Q: The target is the CRISPR system Cms protein Csm2 from Fervidobacterium.

Target sequence: MVSSFVQGNAGAGTNVAAEFEKVKELIANLQEDYNTLHEKARNIASNIQINSTKLRKFYNHVKKIEVSGLEEADVEKILKRELNKFLAVLLYDVGREERNQEQLKKLAEGMKKVVDVVKQKNGVEIKKAYNLFTDFFEALVAYHRYYEAINNSKSR

Starting minibinder: MNFAKNLTEEEEEEFDEINDEFVEVLNALKQIYLRLKKMGMSKELQEAVRKAFLAVVDASEILAMELVS

The predicted pose of the binder on its target:
């Protein structure tokens, strides 16, 4: 078995897929290991070749939603619907992507696996899983913006 | 993967604006619902507002799903 942590040059998608698998595992088990979530977000962000504007657009469809005071069934419905919206927008953009489709597809595949785990949660657990996911995604956007800025300055 | 529409750049901006408006309406209805609930208003009124914000959630999802249907 090849370890998901084996370092190498960016083999097509293998490193990114392994990072997403760890994120999926943490969220599936409701593990509040934010250091590892952020480490995986950093690793994914450094290996994705899409612009930060597009990534921020995807994040805008997953914004943290205040559901305090709502009944459990309503929370479940709202969060699952928001995640469905996110996946639809992401898949639409994959289908339209001309230059970086393989990179965007890797992102979409990884995100779908994580989101599917969140959608399997119910009751209070889905709120916790959703928050873990949005914390991860926010970190991903932040690290991607940082790496994009560094790479642009290095082109000089 | 297939998608049902090829939006122009202008149409994509309009889609994003509509999504933002759905979020604003949803948040407003949720706040109204929670305030009416805290005030102890009738269950009929509370349920009517609850159905409204859940319908907004459903409409917003349908809009997004039409991109990939």

A: All structures and binding effects here are computed predictions that only experiments could confirm.

Q: The first round is Arg50Asp. In the binder's second helix, Arg50 lies against target Asp74 and forms a salt bridge with it. What happens?

A: The variant comes out far behind in the prediction, so the starting design remains the current lead. No reliable bound arrangement emerges, probably because attraction to Asp74 turns into repulsion.

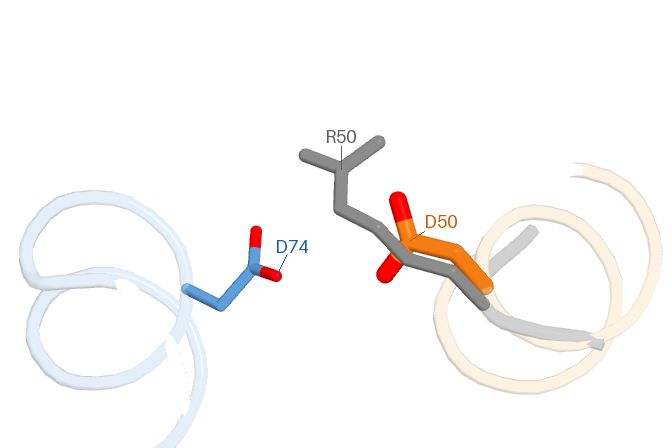
Arg50Asp is overlaid on the earlier pose, with the old side chain gray, the new one orange and target Asp74 blue. In every panel, a dashed line is a polar contact in that particular model; the text goes by what most predictions agree on, which may be fewer bonds.

Q: What about Leu34Gln, in the first helix, where the leucine rests on target Gly69 and Leu70?

A: It comes out behind and is dropped. Glutamine hydrogen-bonds to the backbone of target Ser68, which seems a poor trade for nonpolar packing on this loop.

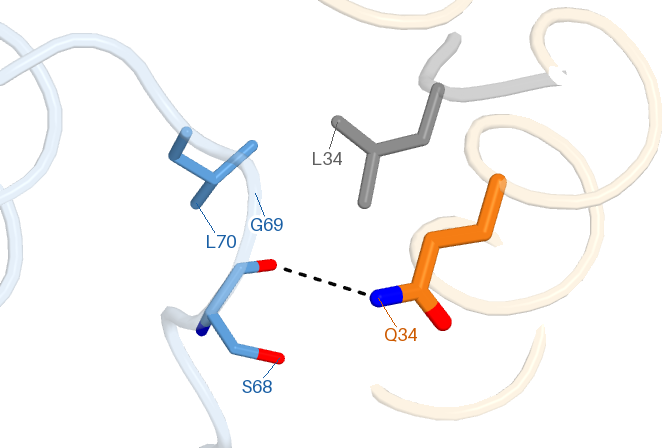
Leu34Gln is shown with target Ser68, Gly69 and Leu70.

Q: Met1, in the binder's opening loop, touches target Leu91 and Val94. How does Met1Leu fare?

A: The prediction is about level, and methionine stays. Leucine finds no lasting contact, suggesting that this tip contributes little.

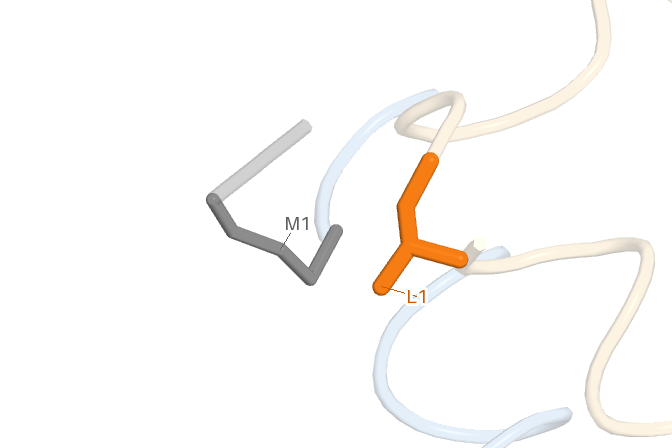
Met1Leu is shown with the old binder overlaid on the new pose.

Q: Glu12, in the first helix, hydrogen-bonds to target Tyr92 and forms a salt bridge with Arg96. What does Glu12Lys do?

A: It comes out ahead in the prediction and becomes the current lead. Lysine lies along target Tyr92 and Arg96 and pairs with Asp93. Target Arg96 also gains a salt bridge to binder Glu9 and a hydrogen bond to the backbone of binder Leu7. The likely benefit is that both target charges now have partners.

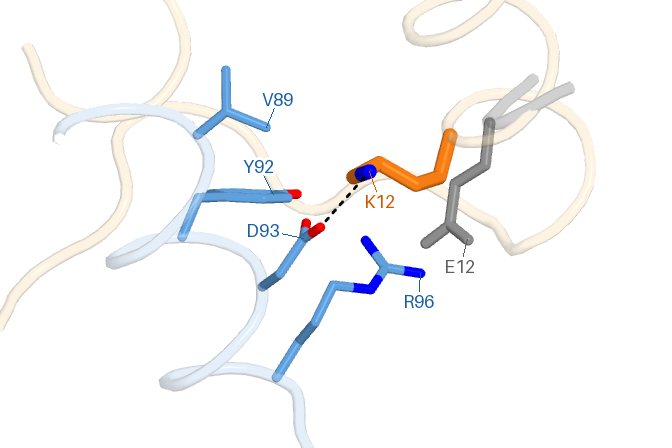
Glu12Lys is shown with target Val89, Tyr92, Asp93 and Arg96.

Q: On that design, how does Leu34His do, replacing the leucine against target Gly69 and Leu70?

A: This one falls far behind, so leucine stays. Histidine only grazes target Gly69, and binder Asn19 loses its hydrogen bond to target Lys85. A rigid, more polar ring probably fits the loop poorly.

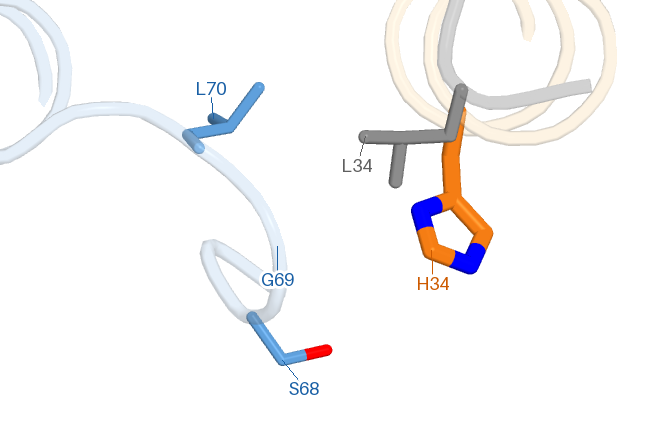
Leu34His is shown with target Ser68, Gly69 and Leu70.

Q: And Arg50Ile, at the arginine that leans on and pairs with target Asp74?

A: The prediction puts it far behind the current lead, with no dependable placement of the binder. Since a neutral replacement also suffers, losing the salt bridge probably matters even without added repulsion.

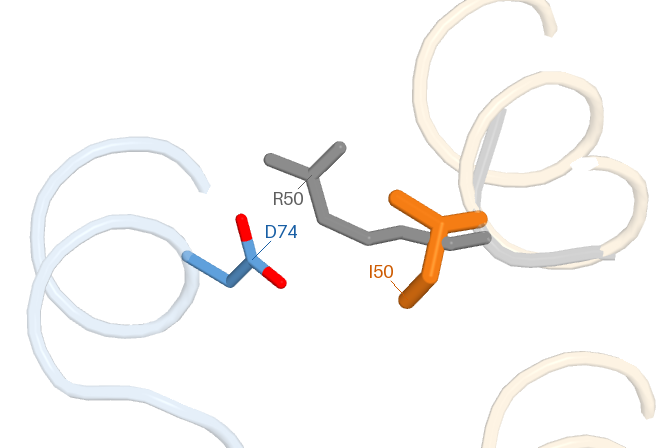
Arg50Ile is overlaid on the earlier pose beside target Asp74.

Q: Phe3, in the opening loop, has no stable target contact in the current lead. What comes of Phe3Trp?

A: It finishes about even and is not kept. Tryptophan reaches target Val94 and Gly95, but contacts from a presumably mobile end may be worth little.

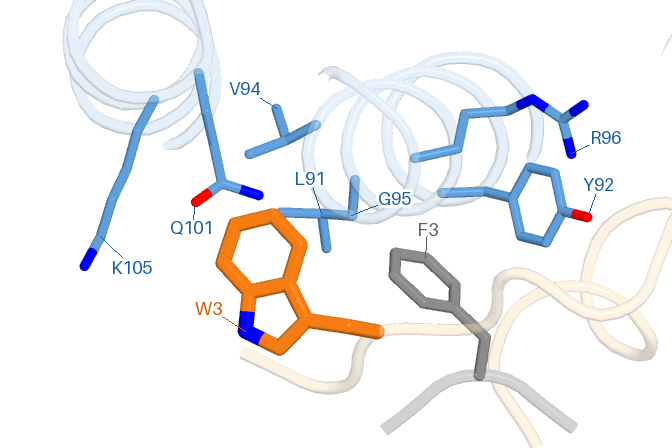
Phe3Trp is shown with target Leu91, Tyr92, Val94, Gly95 and nearby residues.

Q: Met65, in the second helix, sits against target Asn84 and Ala88. What about Met65Leu?

A: Little changes in the prediction, and the current lead stands. Leucine just brushes target Ala88, so methionine's packing appears dispensable.

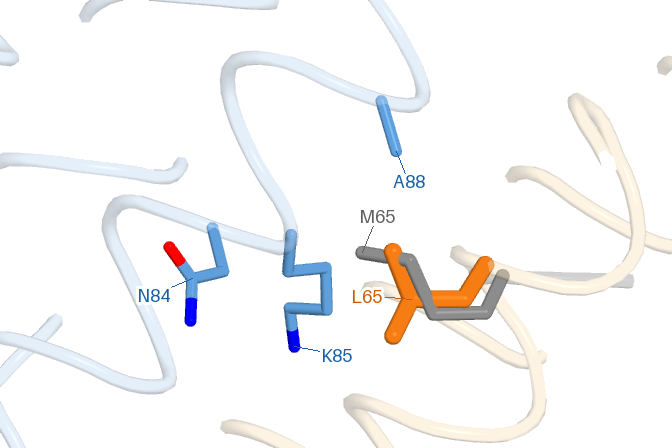
Met65Leu is shown with target Asn84, Lys85 and Ala88.

Q: Lys12Leu replaces the lysine that lies along target Tyr92 and Arg96 and pairs with Asp93. Where does it land?

A: Behind the current lead, so lysine is retained. Leucine preserves the packing but cannot form the salt bridge, which points to the positive charge as the useful feature.

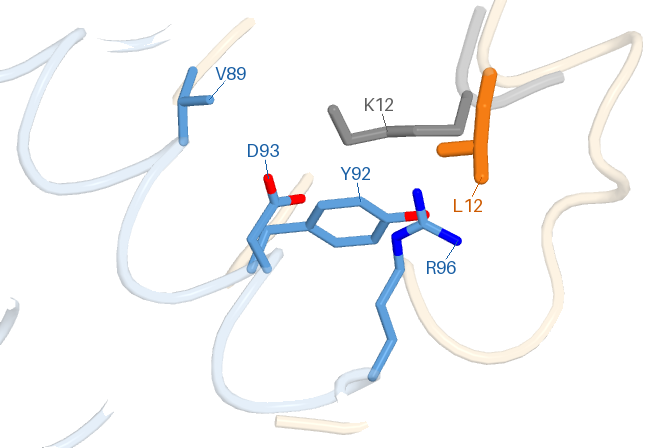
Lys12Leu is shown with target Val89, Tyr92, Asp93 and Arg96.

Q: Val68, at the end of the second helix, touches target Ala88. How does Val68Leu compare?

A: The two come out roughly level, and valine stays. Leucine additionally reaches target Leu91 and Tyr92; the contacts don't explain why that brings no predicted gain.

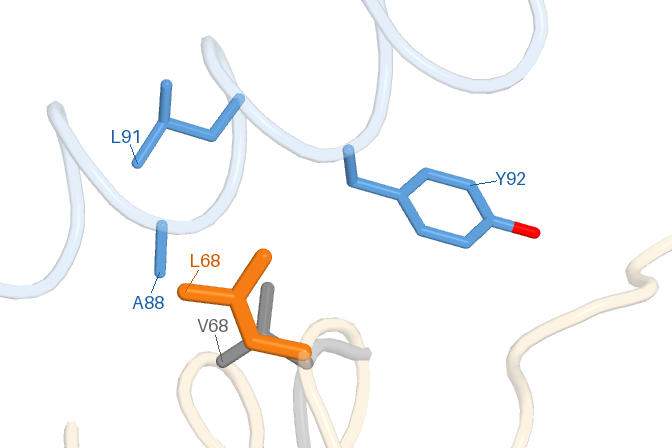
Val68Leu is shown with target Ala88, Leu91 and Tyr92.

Q: Phe53, also in the second helix, rests on target Leu70 and Ile78. What does Phe53Leu do?

A: The mutation comes out ahead and joins Glu12Lys in the current lead. Leucine keeps both partners. Binder Leu54 now meets target Ile78, and binder Lys30 gains contact with target Val67 and the Ser68 backbone, though binder Asp58 loses its salt bridge to target Lys77. The smaller side chain may let the helices settle more snugly.

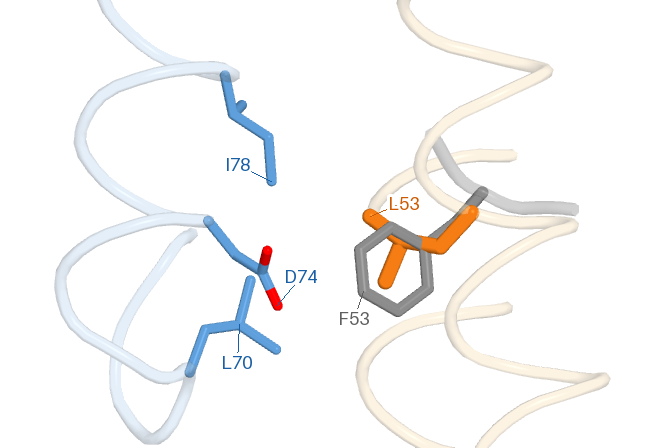
Phe53Leu is shown with target Leu70, Asp74 and Ile78.

Q: In the first helix, Asn19 touches target His61 and hydrogen-bonds to Lys85. How about Asn19His?

A: It comes out behind in the prediction and is set aside. Histidine touches and hydrogen-bonds to target His61 but gives up Lys85, while binder Leu26 loses contact with target Ile78. The larger ring may shift the helix.

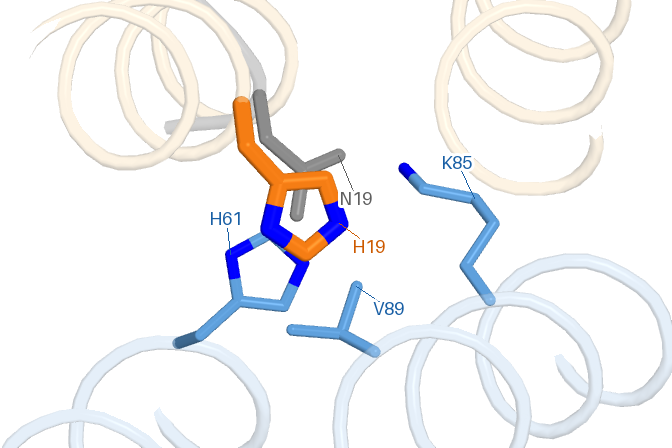
Asn19His is shown with target His61, Lys85 and Val89.

Q: Ala4, in the opening loop, has no persistent target partner. What happens with Ala4Val?

A: The result is essentially a tie, and alanine stays. Valine finds no steady partner either, which probably explains it.

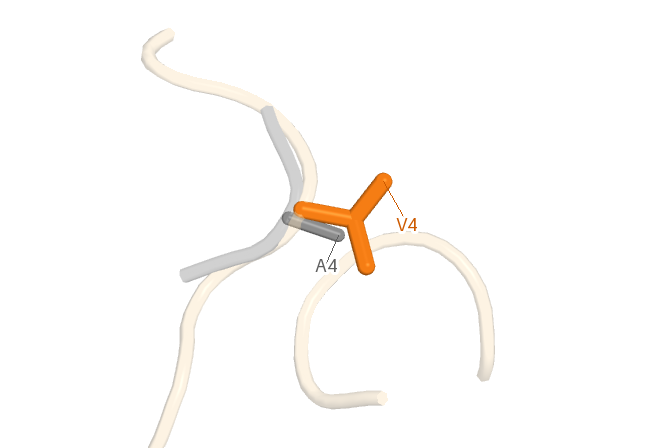
Ala4Val is shown with no target residue close enough to draw.

Q: Leu26, in the first helix, lies against target Ile78. What does Leu26Ala give?

A: A variant that comes out behind the current lead. Alanine makes no lasting contact, and binder Lys30 loses its hydrogen bond to the target's Ser68 backbone. A methyl group is probably too short to cover Ile78.

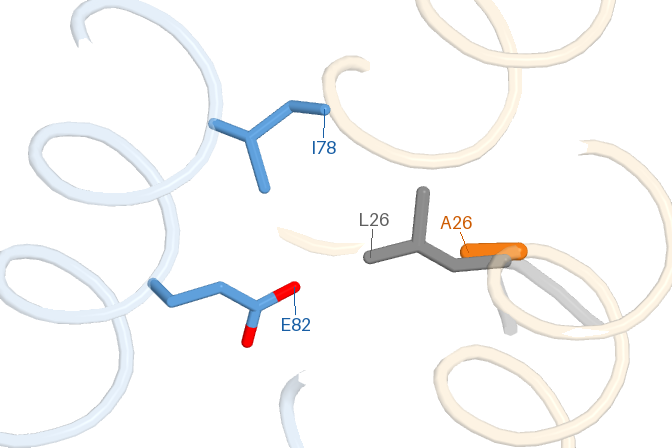
Leu26Ala is shown with target Ile78 and Glu82.

Q: Lys12Glu restores the starting residue, where lysine contacts target Tyr92, Asp93 and Arg96. How does that round go?

A: It comes out far behind, and lysine stays. Glutamate bonds with target Tyr92 and Arg96, but the Asp93 pairing disappears, as does the bridge from binder Glu9 to target Arg96. An acid here likely competes with Glu9 and sits unfavorably near Asp93.

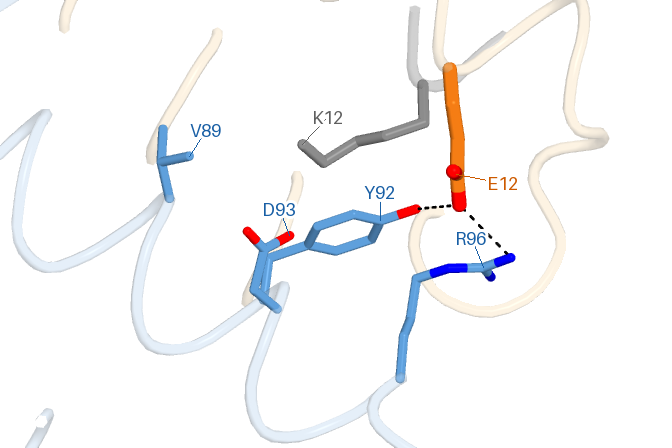
Lys12Glu is shown with target Val89, Tyr92, Asp93 and Arg96.

Q: Asp16, a helical turn along, only skims target Val89. What about Asp16Glu?

A: The prediction places it far behind, so aspartate remains. Glutamate gains a salt bridge to target Lys57, but binder Glu9 and Lys12 let go of target Arg96, and binder Asn19 stops packing against target His61. Reaching the new partner may pull the helix away from these others.

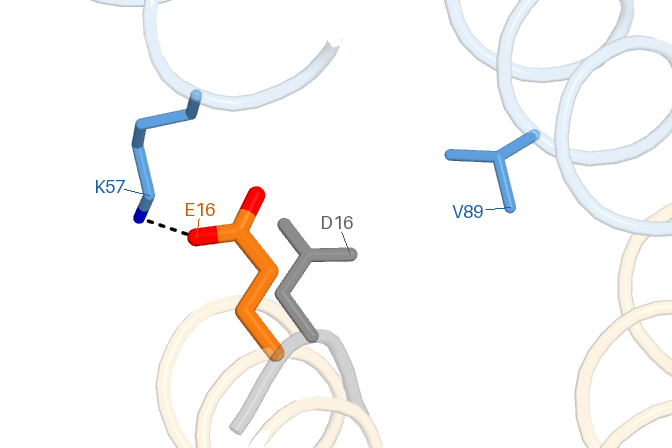
Asp16Glu is shown with target Lys57 and Val89.

Q: In the current lead, binder Met65 rests on target Asn84 alone. How does Met65Leu fare in this setting?

A: Again it comes out about even and is not adopted. Leucine makes only glancing contact with target Ala88, and the position seems to tolerate either residue.

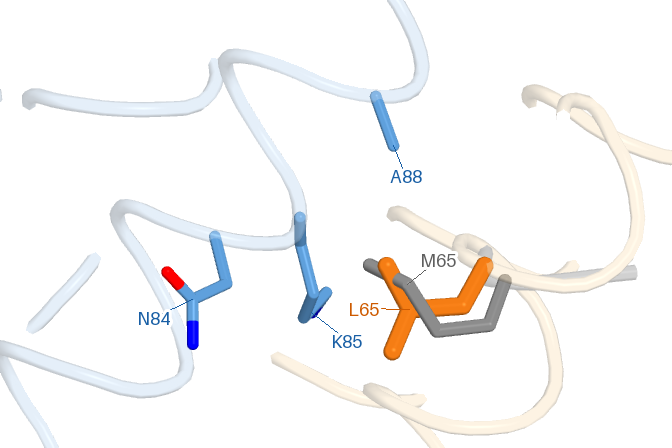
Met65Leu is shown beside target Asn84, Lys85 and Ala88.

Q: And Phe3Trp on this design, where the phenylalanine still lacks a steady target contact?

A: Neither version pulls ahead, so phenylalanine stays. This time tryptophan has no stable contact either, consistent with a loosely held end.

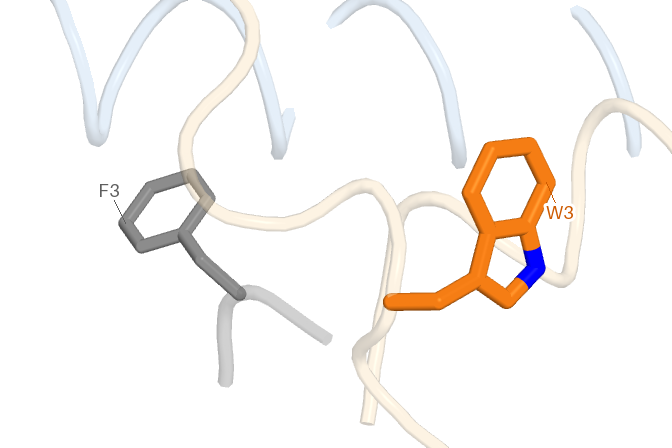
Phe3Trp is shown with the old binder overlaid on the new pose.

Q: Which design is best overall?

A: The one carrying Glu12Lys/Phe53Leu, which comes out far ahead of the start in the prediction and has a confidently modelled interface.

Final sequence: MNFAKNLTEEEKEEFDEINDEFVEVLNALKQIYLRLKKMGMSKELQEAVRKALLAVVDASEILAMELVS

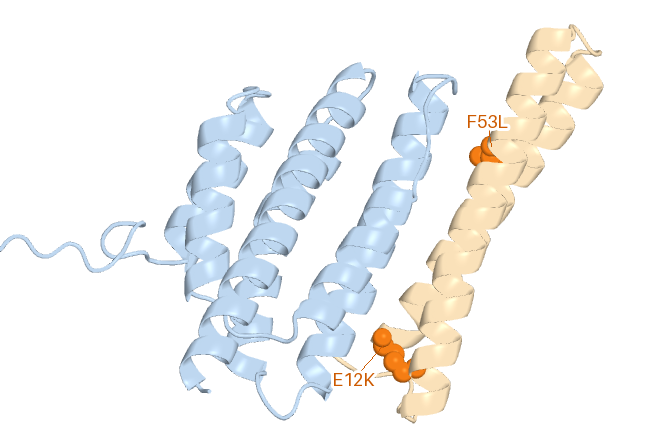
The final complex has the target in pale blue and the binder in pale orange, with Glu12Lys/Phe53Leu as orange spheres.

Q: What does this target want from a binder?

A: The predictions favor positive side chains facing its aspartates: binder Arg50 for target Asp74, and binder Lys12 for target Asp93, leaving target Arg96 to binder Glu9. They also favor leucines at binder positions 26, 34 and 53, covering the target surface formed by Gly69, Leu70 and Ile78. Binder Asp58, Ser60 and Glu61 make modelled polar contacts around target Arg81, Asn84 and Lys85, though no mutation tests them.

The predictions disfavor removing either positive charge, making position 34 polar, shrinking Leu26 to alanine, or enlarging Asp16 to glutamate or Asn19 to histidine. A new polar bond seems not to pay when existing contacts are lost with it. The substitutions near the binder's ends, at positions 1, 3, 4, 65 and 68, leave predicted binding about the same.